How do you cover exposed tryptophans and tyrosines on a protein surface when charged side chains sit right beside them? That is the problem at this site on a GIY-YIG domain-containing protein: the rings offer nonpolar packing, while the neighbouring arginines, lysine and glutamates need water or polar partners. The binder is a helical miniprotein of 86 residues. All structures and binding effects here are computed, not measured, and may be mistaken.

Target sequence: MRYSYVYILTNEINTVLYIGVTDNLIKRIYQHKMKVVSGFTSKYNVNKLVYYEIYEDIIEAIKREKQLKNWHREWKINLIKRNNPDFNDLHDSLL

Starting binder: PSKLETKAFNKLLDILMVESNKFLKKDGSKEAQIKINKAEDEVFDLFAERMGALMAATGGESEEDEAAADAILAALKKEFKKLLAQ

Structure prediction before any mutation:
């Protein structure tokens, strides 16, 4: 079974949130951490994985991504804190 | 966002966490987590719809508005449990 993921990245001091969708979470987070070129993620070093959800269908993951992108920042922060109050990087737990 | 909406949202997160943990204790599989994710997405959409209607109708500043928000949350808890039972 190939899963789809909705994920949230933040920077070291937890001030910027980036929301994405992927069918390979481990690879995608690695790509974010290795990026050195210009762009939103590289400009702010937004590469710490603080939240993710698993789905069977990419369409459901995209629907969730759109929902999260429309949320107030405080609501996204509180969603993250539900299971990751210290904003730990979850990437190592995936390996 | 208004204080009422944010307070109601935080209460919803707590409700969903408690009910999700009960469900996962019985079945910790990826399938169970996917079912929870889909049910939560539906409930968040309903929350946005119903709280939006409440705020538009009342402005969200009174004690009656807080009681109405709590009634919305109670209904959403029931809907979440129903979605997980399917």
């Amino acid at each position: 079974m190939r899963y789809s993921y909705v994920y949230i990245l933040t920077n070291e001091i937890n001030t910027v949130l980036y929301i994405g969708v992927t069918d390979n979470l481990i690879k995608r987070i690695y790509q974010h951490k290795m990026k050195v070129v210009s762009g939103f993620t590289s400009k702010y070093n937004v590469n710490k994985l603080v939240y993710y959800e698993i789905y069977e269908d990419i369409i459901e993951a995209i629907k969730r991504e759109k929902q999260l992108k429309n949320w107030h920042r405080e609501w996204k922060i509180n969603l993250i804190k539900r299971n990751n109050p210290d904003f730990n990087d979850l990437h190592d737990s995936l390996l | 966002p208004s204080k009422l909406e944010t307070k109601a949202f935080n209460k919803l997160l707590d409700i969903l966490m408690v009910e999700s943990n009960k469900f996962l204790k019985k079945d910790g599989s990826k399938e169970a987590q996917i079912k929870i994710n889909k049910a939560e997405d539906e409930v968040f959409d309903l929350f946005a719809e119903r709280m939006g209607a409440l705020m538009a109708a009342t402005g969200g500043e009174s004690e009656e508005d807080e009681a109405a928000a709590d009634a919305i949350l109670a209904a959403l808890k029931k809907e979440f449990k129903k979605l997980l039972a399917q």

Binder helix 1 lies against target W71, W75, N78, L79 and R82. Helix 2 runs from target Y3 and the E53–Y55 strand, past K63, R64 and Q67, to the same tryptophans. Each variant is made from, and compared with, the best design so far, which I call the current lead.

The first variant combines L13A and F44I. Binder L13, in helix 1, rests against target N78 and L79, and F44, in helix 2, against R64 and W71. The pair is predicted to bind worse and is dropped. No reliable pose emerges. Both edits shrink nonpolar side chains, so lost packing is plausible, but neither can be singled out.

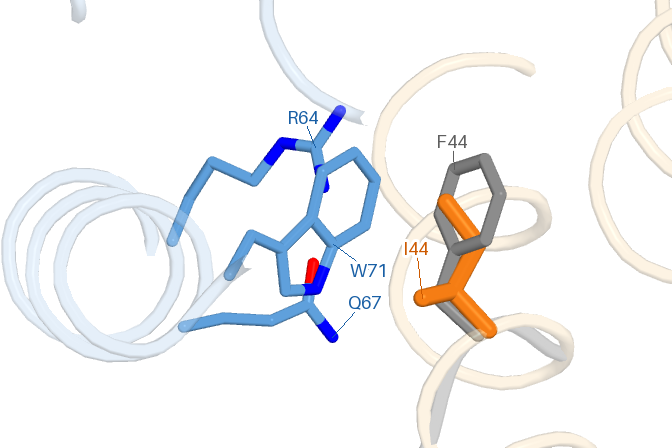
F44I overlaid on the earlier pose, with the old side chain in gray, the new one in orange, and target R64, Q67 and W71 in blue. The close-ups each come from a single predicted structure, whose polar contacts are dashed; the description keeps to bonds found in a majority of the models.

Next come F9Y and E31D. F9, in helix 1, contacts target W71 and W75, while E31, in helix 2, only grazes Y3. The calculation disfavors this variant. It cannot be placed with confidence, so a cost for burying the tyrosine hydroxyl among the tryptophans is only a guess.

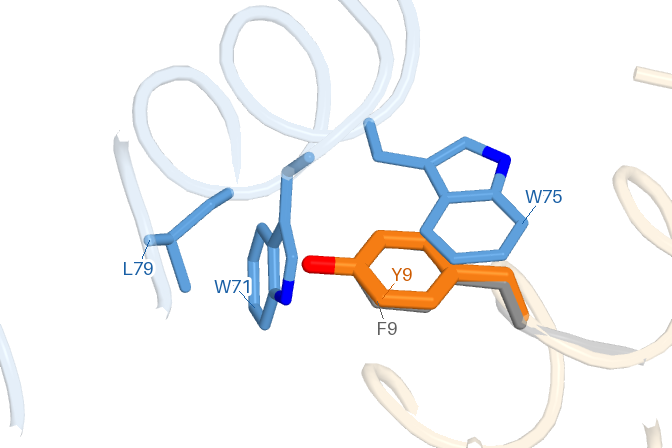
F9Y overlaid on the earlier pose, beside target W71, W75 and L79.

P1Y replaces the N-terminal proline, which leans on target H72. Predicted binding is about the same, and the proline stays. Tyrosine also meets H72, suggesting that either ring will serve, and elsewhere binder D41 picks up contact with target K63.

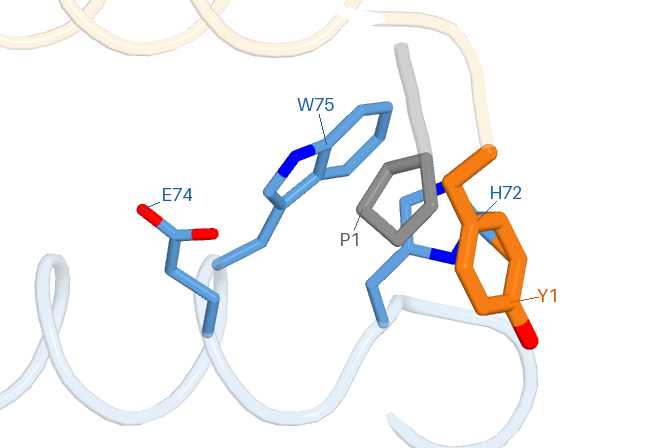
P1Y with target H72, E74 and W75.

A75D puts an acid in binder helix 3, where the alanine has no consistent contact with the target. This variant is predicted to bind far better and becomes the current lead. The aspartate has no consistent contact either, so the interface does not explain the gain. An effect on the binder's fold or overall charge is possible.

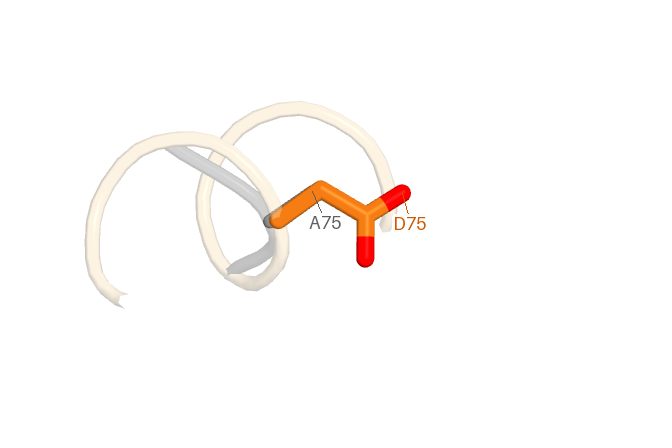
Binder edit A75D, with no target residue near enough to draw.

I34R and D45Y both fall in helix 2. I34 nestles among target Y3, I54, Y55 and E56, and D45 hydrogen-bonds to Q67. Together they are predicted to impair binding severely and are discarded. There is no trustworthy pose to inspect, but a charge in a largely nonpolar patch, a bulky ring replacing a polar partner, or both could be responsible.

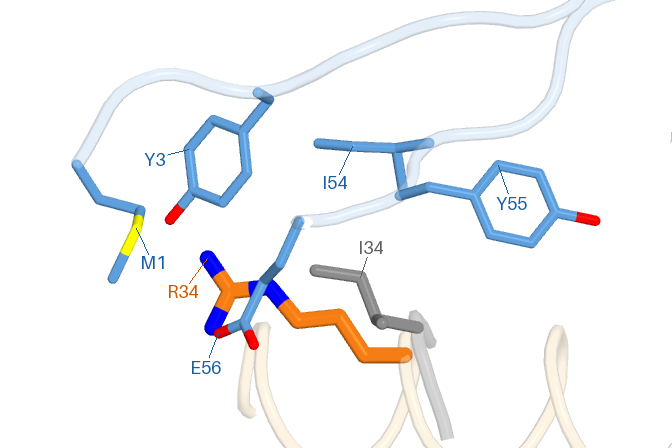
I34R overlaid on the earlier pose, near target Y3, I54, Y55 and E56.

In the same helix, D41E is paired with F44Y. In the current lead, D41 lies against target Y55 and R64, with a hydrogen bond to the first and a salt bridge to the second. It also has a backbone hydrogen bond to Q67 and sits near the like-charged E53. Binder F44 touches target R64 and W71. The edits are predicted to improve binding, and both are kept.

Binder E41 now contacts target K63 and R64, hydrogen-bonds to the R64 backbone and retains the Q67 bond, while Y44 adds packing against Q67. Binder L13 loses touch with target R82. Relief of repulsion from E53 or the extra packing might help, but the effects cannot be separated here.

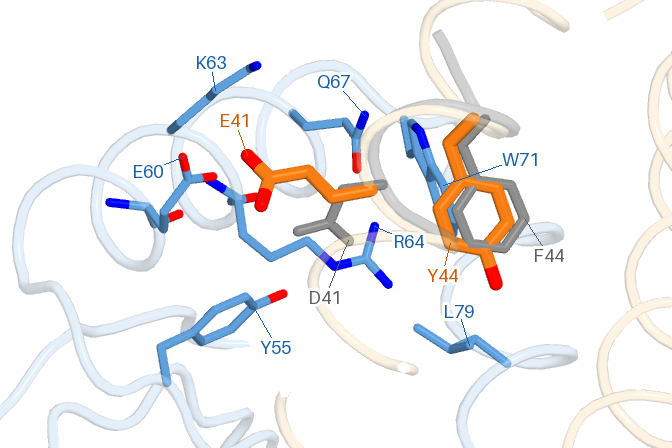
D41E and F44Y among target Y55, K63, R64, Q67 and W71.

P1K with I34Y changes the proline beside target H72 and the isoleucine on Y3, I54, Y55 and E56. The calculation strongly disfavors the combination. Both new residues keep the old partners, but target R82 trades its salt bridge with binder E40 for one with D14 and regains contact with L13. Perhaps the larger ring at 34 shifts the binder, though the lysine may contribute.

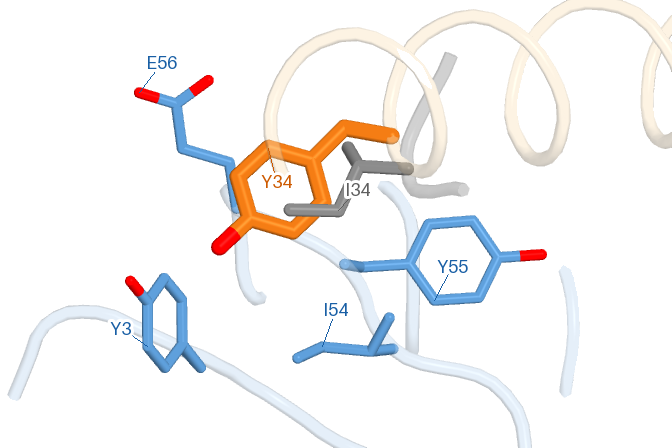
I34Y against target Y3, I54, Y55 and E56.

I34V, on its own, trims one carbon from the side chain on that same patch. Predicted binding hardly moves, so I34 remains. Valine reaches the same target residues, which suggests that a slightly smaller β-branched side chain is enough.

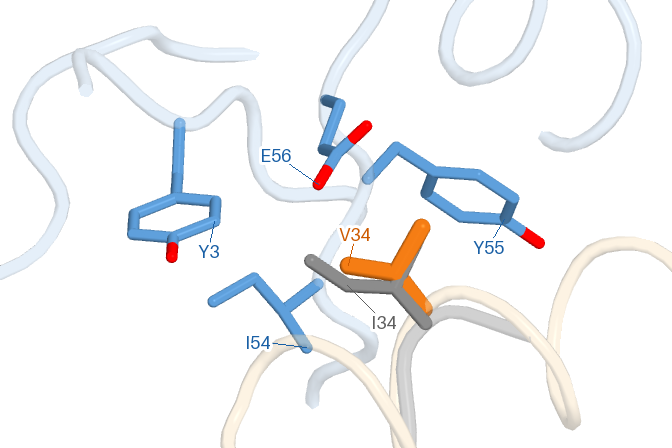
I34V with target Y3, I54, Y55 and E56.

E41T shortens and neutralizes the residue that lies along target K63 and R64 and hydrogen-bonds to the R64 backbone and to Q67. This edit is predicted to boost binding and joins the current lead. T41 hydrogen-bonds to target Y55 while keeping the K63 contact and the backbone bond to Q67, and binder E42 gains a salt bridge with K63. A small hydroxyl probably suits this spot because it can satisfy Y55 without bringing a charge near target E53.

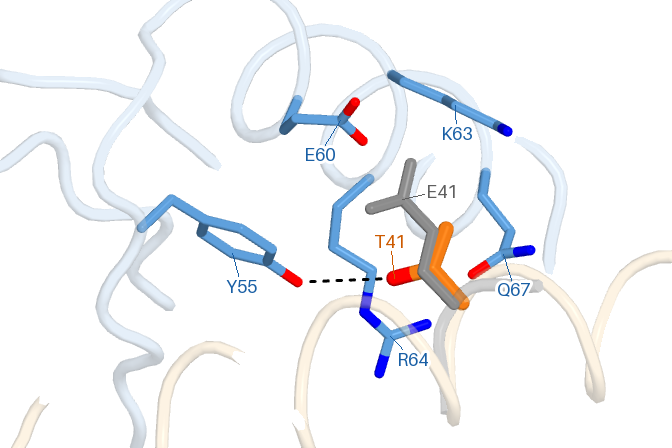
E41T surrounded by target Y55, E60, K63, R64 and Q67.

Near the start of helix 2, K30I replaces a lysine resting on target Y3 and I54. The calculation shows no real preference, and K30 is retained. Isoleucine reaches only Y3, so its greater hydrophobicity may be offset by its shorter reach.

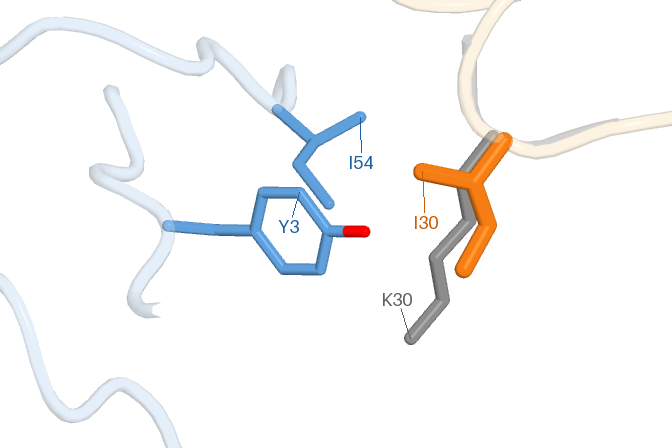
K30I beside target Y3 and I54.

Y44D swaps the ring that contacts target R64, Q67 and W71 for a short acid. The variant is predicted to bind worse. D44 does form a salt bridge with R64 and still touches W71, but binder Q33 and K38 lose their packing on the target strand, and E40 ends up near target E53. The ion pair, even with new contacts from binder L13 and N37, apparently cannot replace a broad aromatic surface.

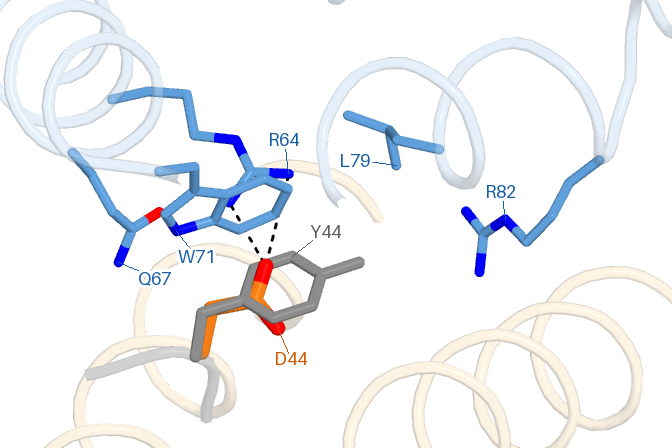
Y44D with target R64, Q67, W71, L79 and R82.

E31K reverses the charge of a helix 2 residue that has no lasting target contact in the current lead. Predicted binding is essentially unchanged, and the edit is left out. The lysine merely brushes target E56, probably too loosely for the opposite charges to matter.

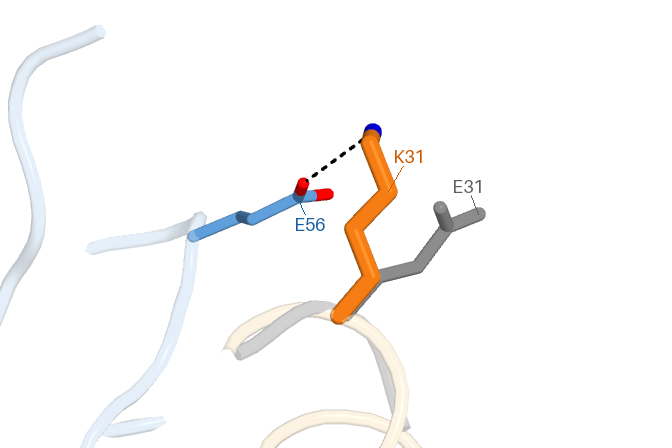
E31K near target E56.

Y44A and F47P replace two helix 2 rings, the first lying on target R64, Q67 and W71, the second on W75. These edits are predicted to diminish binding. A44 only skims Q67 and W71, and P47 has no stable contact. Helix 1 gains some contacts, but binder L13 leaves target N78 and L79, and D45 loses its bond to Q67. Lost aromatic packing and a proline's disruption of the helix are both plausible causes.

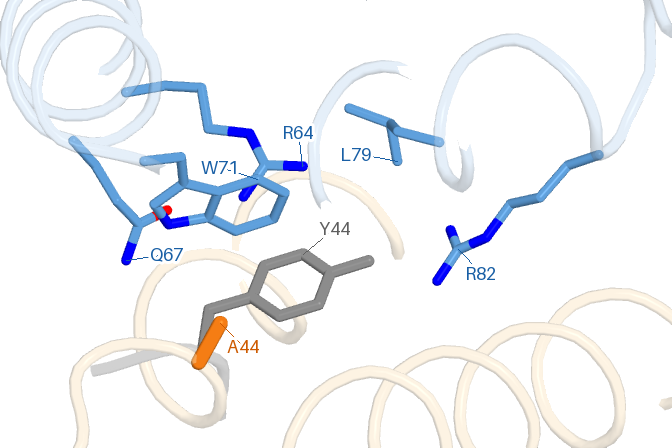
Y44A with target R64, Q67, W71, L79 and R82.

In helix 1, E5I puts a nonpolar side chain where a glutamate lies against target W75. The variant is predicted to bind far worse. With no dependable pose, contacts cannot say why. Glutamate can lend its methylenes to a ring while keeping its charge in water, and it favors helices more than isoleucine does, so either property might matter.

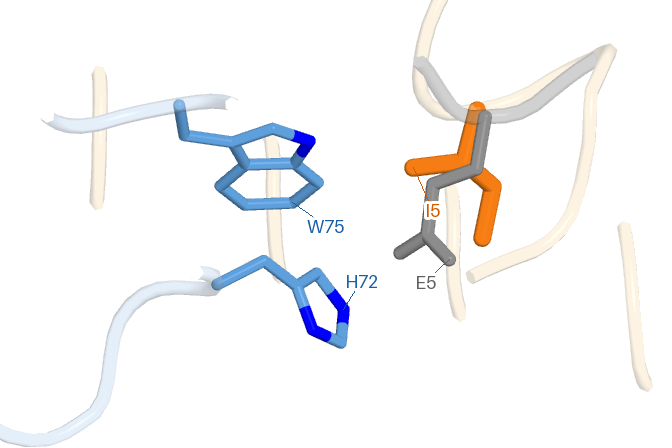
E5I beside target H72 and W75.

T6Y comes with I34L. T6, in helix 1, hydrogen-bonds to target W75, and I34 occupies the Y3, I54, Y55 and E56 patch. This pair is heavily disfavored by the calculation and yields no convincing pose. Tyrosine may crowd W75, or leucine's different branching may fit the patch poorly.

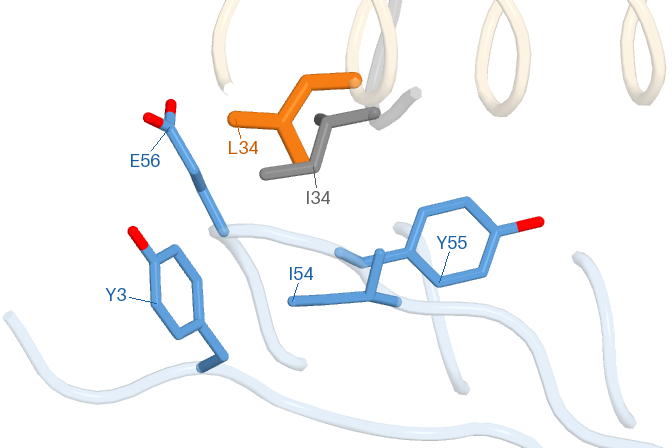
I34L overlaid on the earlier pose, against target Y3, I54, Y55 and E56.

G28P alters a binder loop glycine with no regular target contact, while Y44F removes the hydroxyl from the ring on target R64, Q67 and W71. The result is predicted to bind better and becomes the current lead. P28 stays out of the interface, and F44 rests on W71. Binder L13 gains packing and a backbone hydrogen bond with target R82, although E40 moves near target E53.

Proline may stiffen the loop before helix 2, but neither edit is isolated. The return to phenylalanine does suggest that the hydroxyl is dispensable.

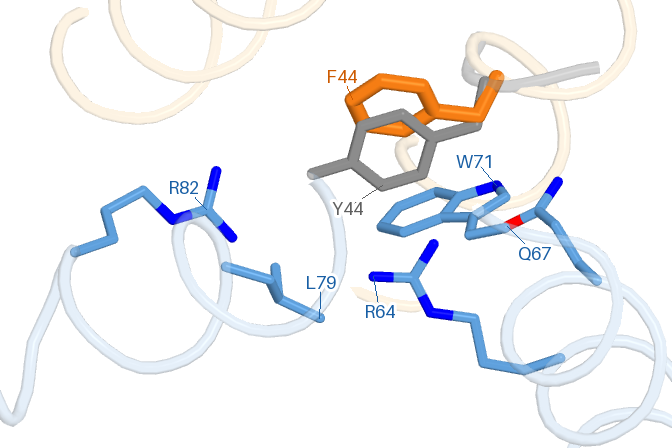
Y44F with target R64, Q67, W71, L79 and R82.

K38L replaces a helix 2 lysine lying against target Y55 and E60. It makes little difference to predicted binding and is not adopted. Leucine keeps both contacts, so the hydrocarbon part of the side chain probably matters more than its charge.

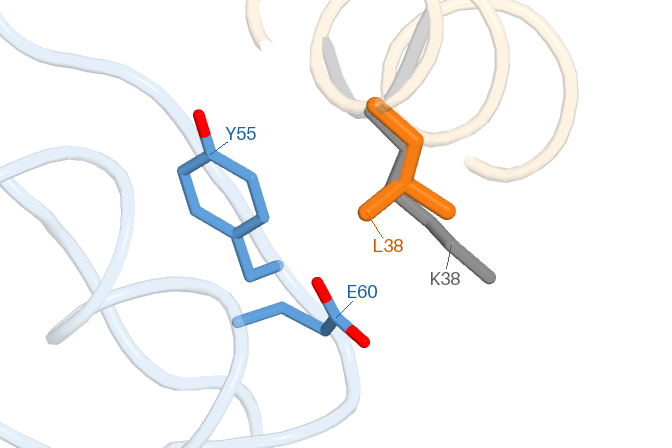
K38L beside target Y55 and E60.

E40I and T41L make two neighbours in helix 2 nonpolar. E40 forms salt bridges with target R64 and R82, close to E53, and T41 hydrogen-bonds to Y55 and Q67 while touching K63 and R64. The edits are predicted to diminish binding sharply. I40 scarcely reaches R64. L41 contacts E60, K63 and R64 and keeps the backbone bond to Q67, but loses the Y55 bond. Binder E5, L13 and K38 also lose interactions. The likely cost is removing polar partners from a charged surface, which a new salt bridge from binder D14 to target R82 does not appear to repay.

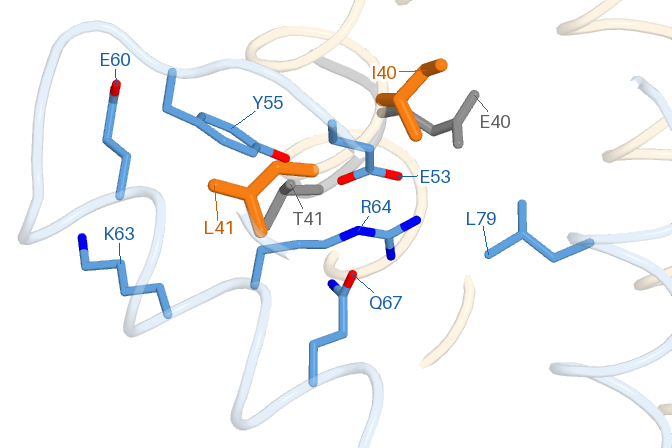
T41L and E40I among target E53, Y55, E60, K63, R64 and Q67.

N10R lengthens a helix 1 residue that hydrogen-bonds to target N78. Predicted binding stays about level, so N10 remains. The arginine instead forms a salt bridge with target E74. Binder F9, F44 and A48 gain contacts while E5, T6 and K30 lose some, which looks like an even trade.

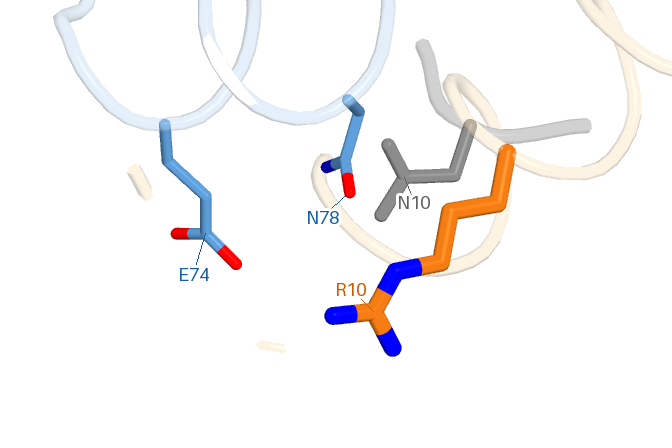
N10R with target E74 and N78.

The best design overall carries G28P, D41T and A75D, with position 44 back at its original phenylalanine. It is predicted to bind far better than the starting binder, and its interface is modelled with confidence.

Final binder: PSKLETKAFNKLLDILMVESNKFLKKDPSKEAQIKINKAETEVFDLFAERMGALMAATGGESEEDEAAADAILADLKKEFKKLLAQ

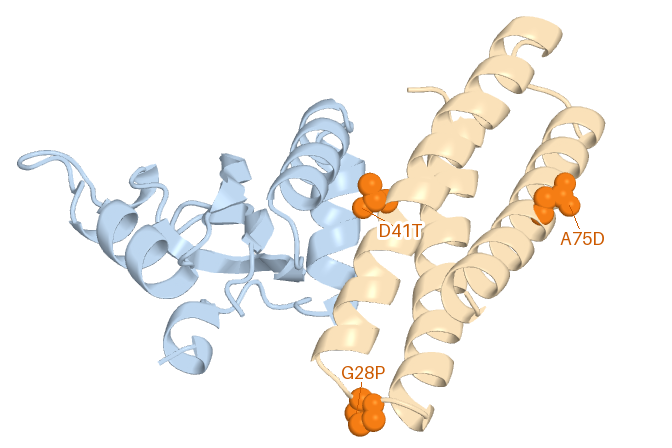
The whole final complex, with the target in pale blue, the binder in pale orange and the side chains that differ from the start as orange spheres.

For this target, the predictions favor nonpolar packing on either side of a polar centre. On one side, binder F9, F44 and F47 cover target W71 and W75, with L13 against N78, L79 and R82. Position 44 does best as an aromatic ring, although only the aspartate replacement is tested alone. On the other side, target Y3, I54 and Y55 suit a compact β-branched residue at binder position 34, either isoleucine or valine. Arginine, tyrosine and leucine there all appear in strongly disfavored variants, each alongside a second edit.

In the centre, the favored arrangement has an acid at binder position 40 for target R64 and R82, a small neutral hydrogen-bonding residue at 41 for Y55, and acids at 42 and 45 for K63, with 45 also reaching Q67. Away from the interface, the calculation strongly favors binder D75, and favors P28 in combination with F44. Binder positions 1, 10, 30, 31 and 38 each tolerate the single edit tried, without a predicted gain.

The predictions argue against shrinking the aromatic contacts, putting proline inside helix 2, or assuming that more hydrophobic means better. Isoleucine in place of binder E5, and nonpolar residues in place of E40 and T41 together, are both predicted to impair binding greatly.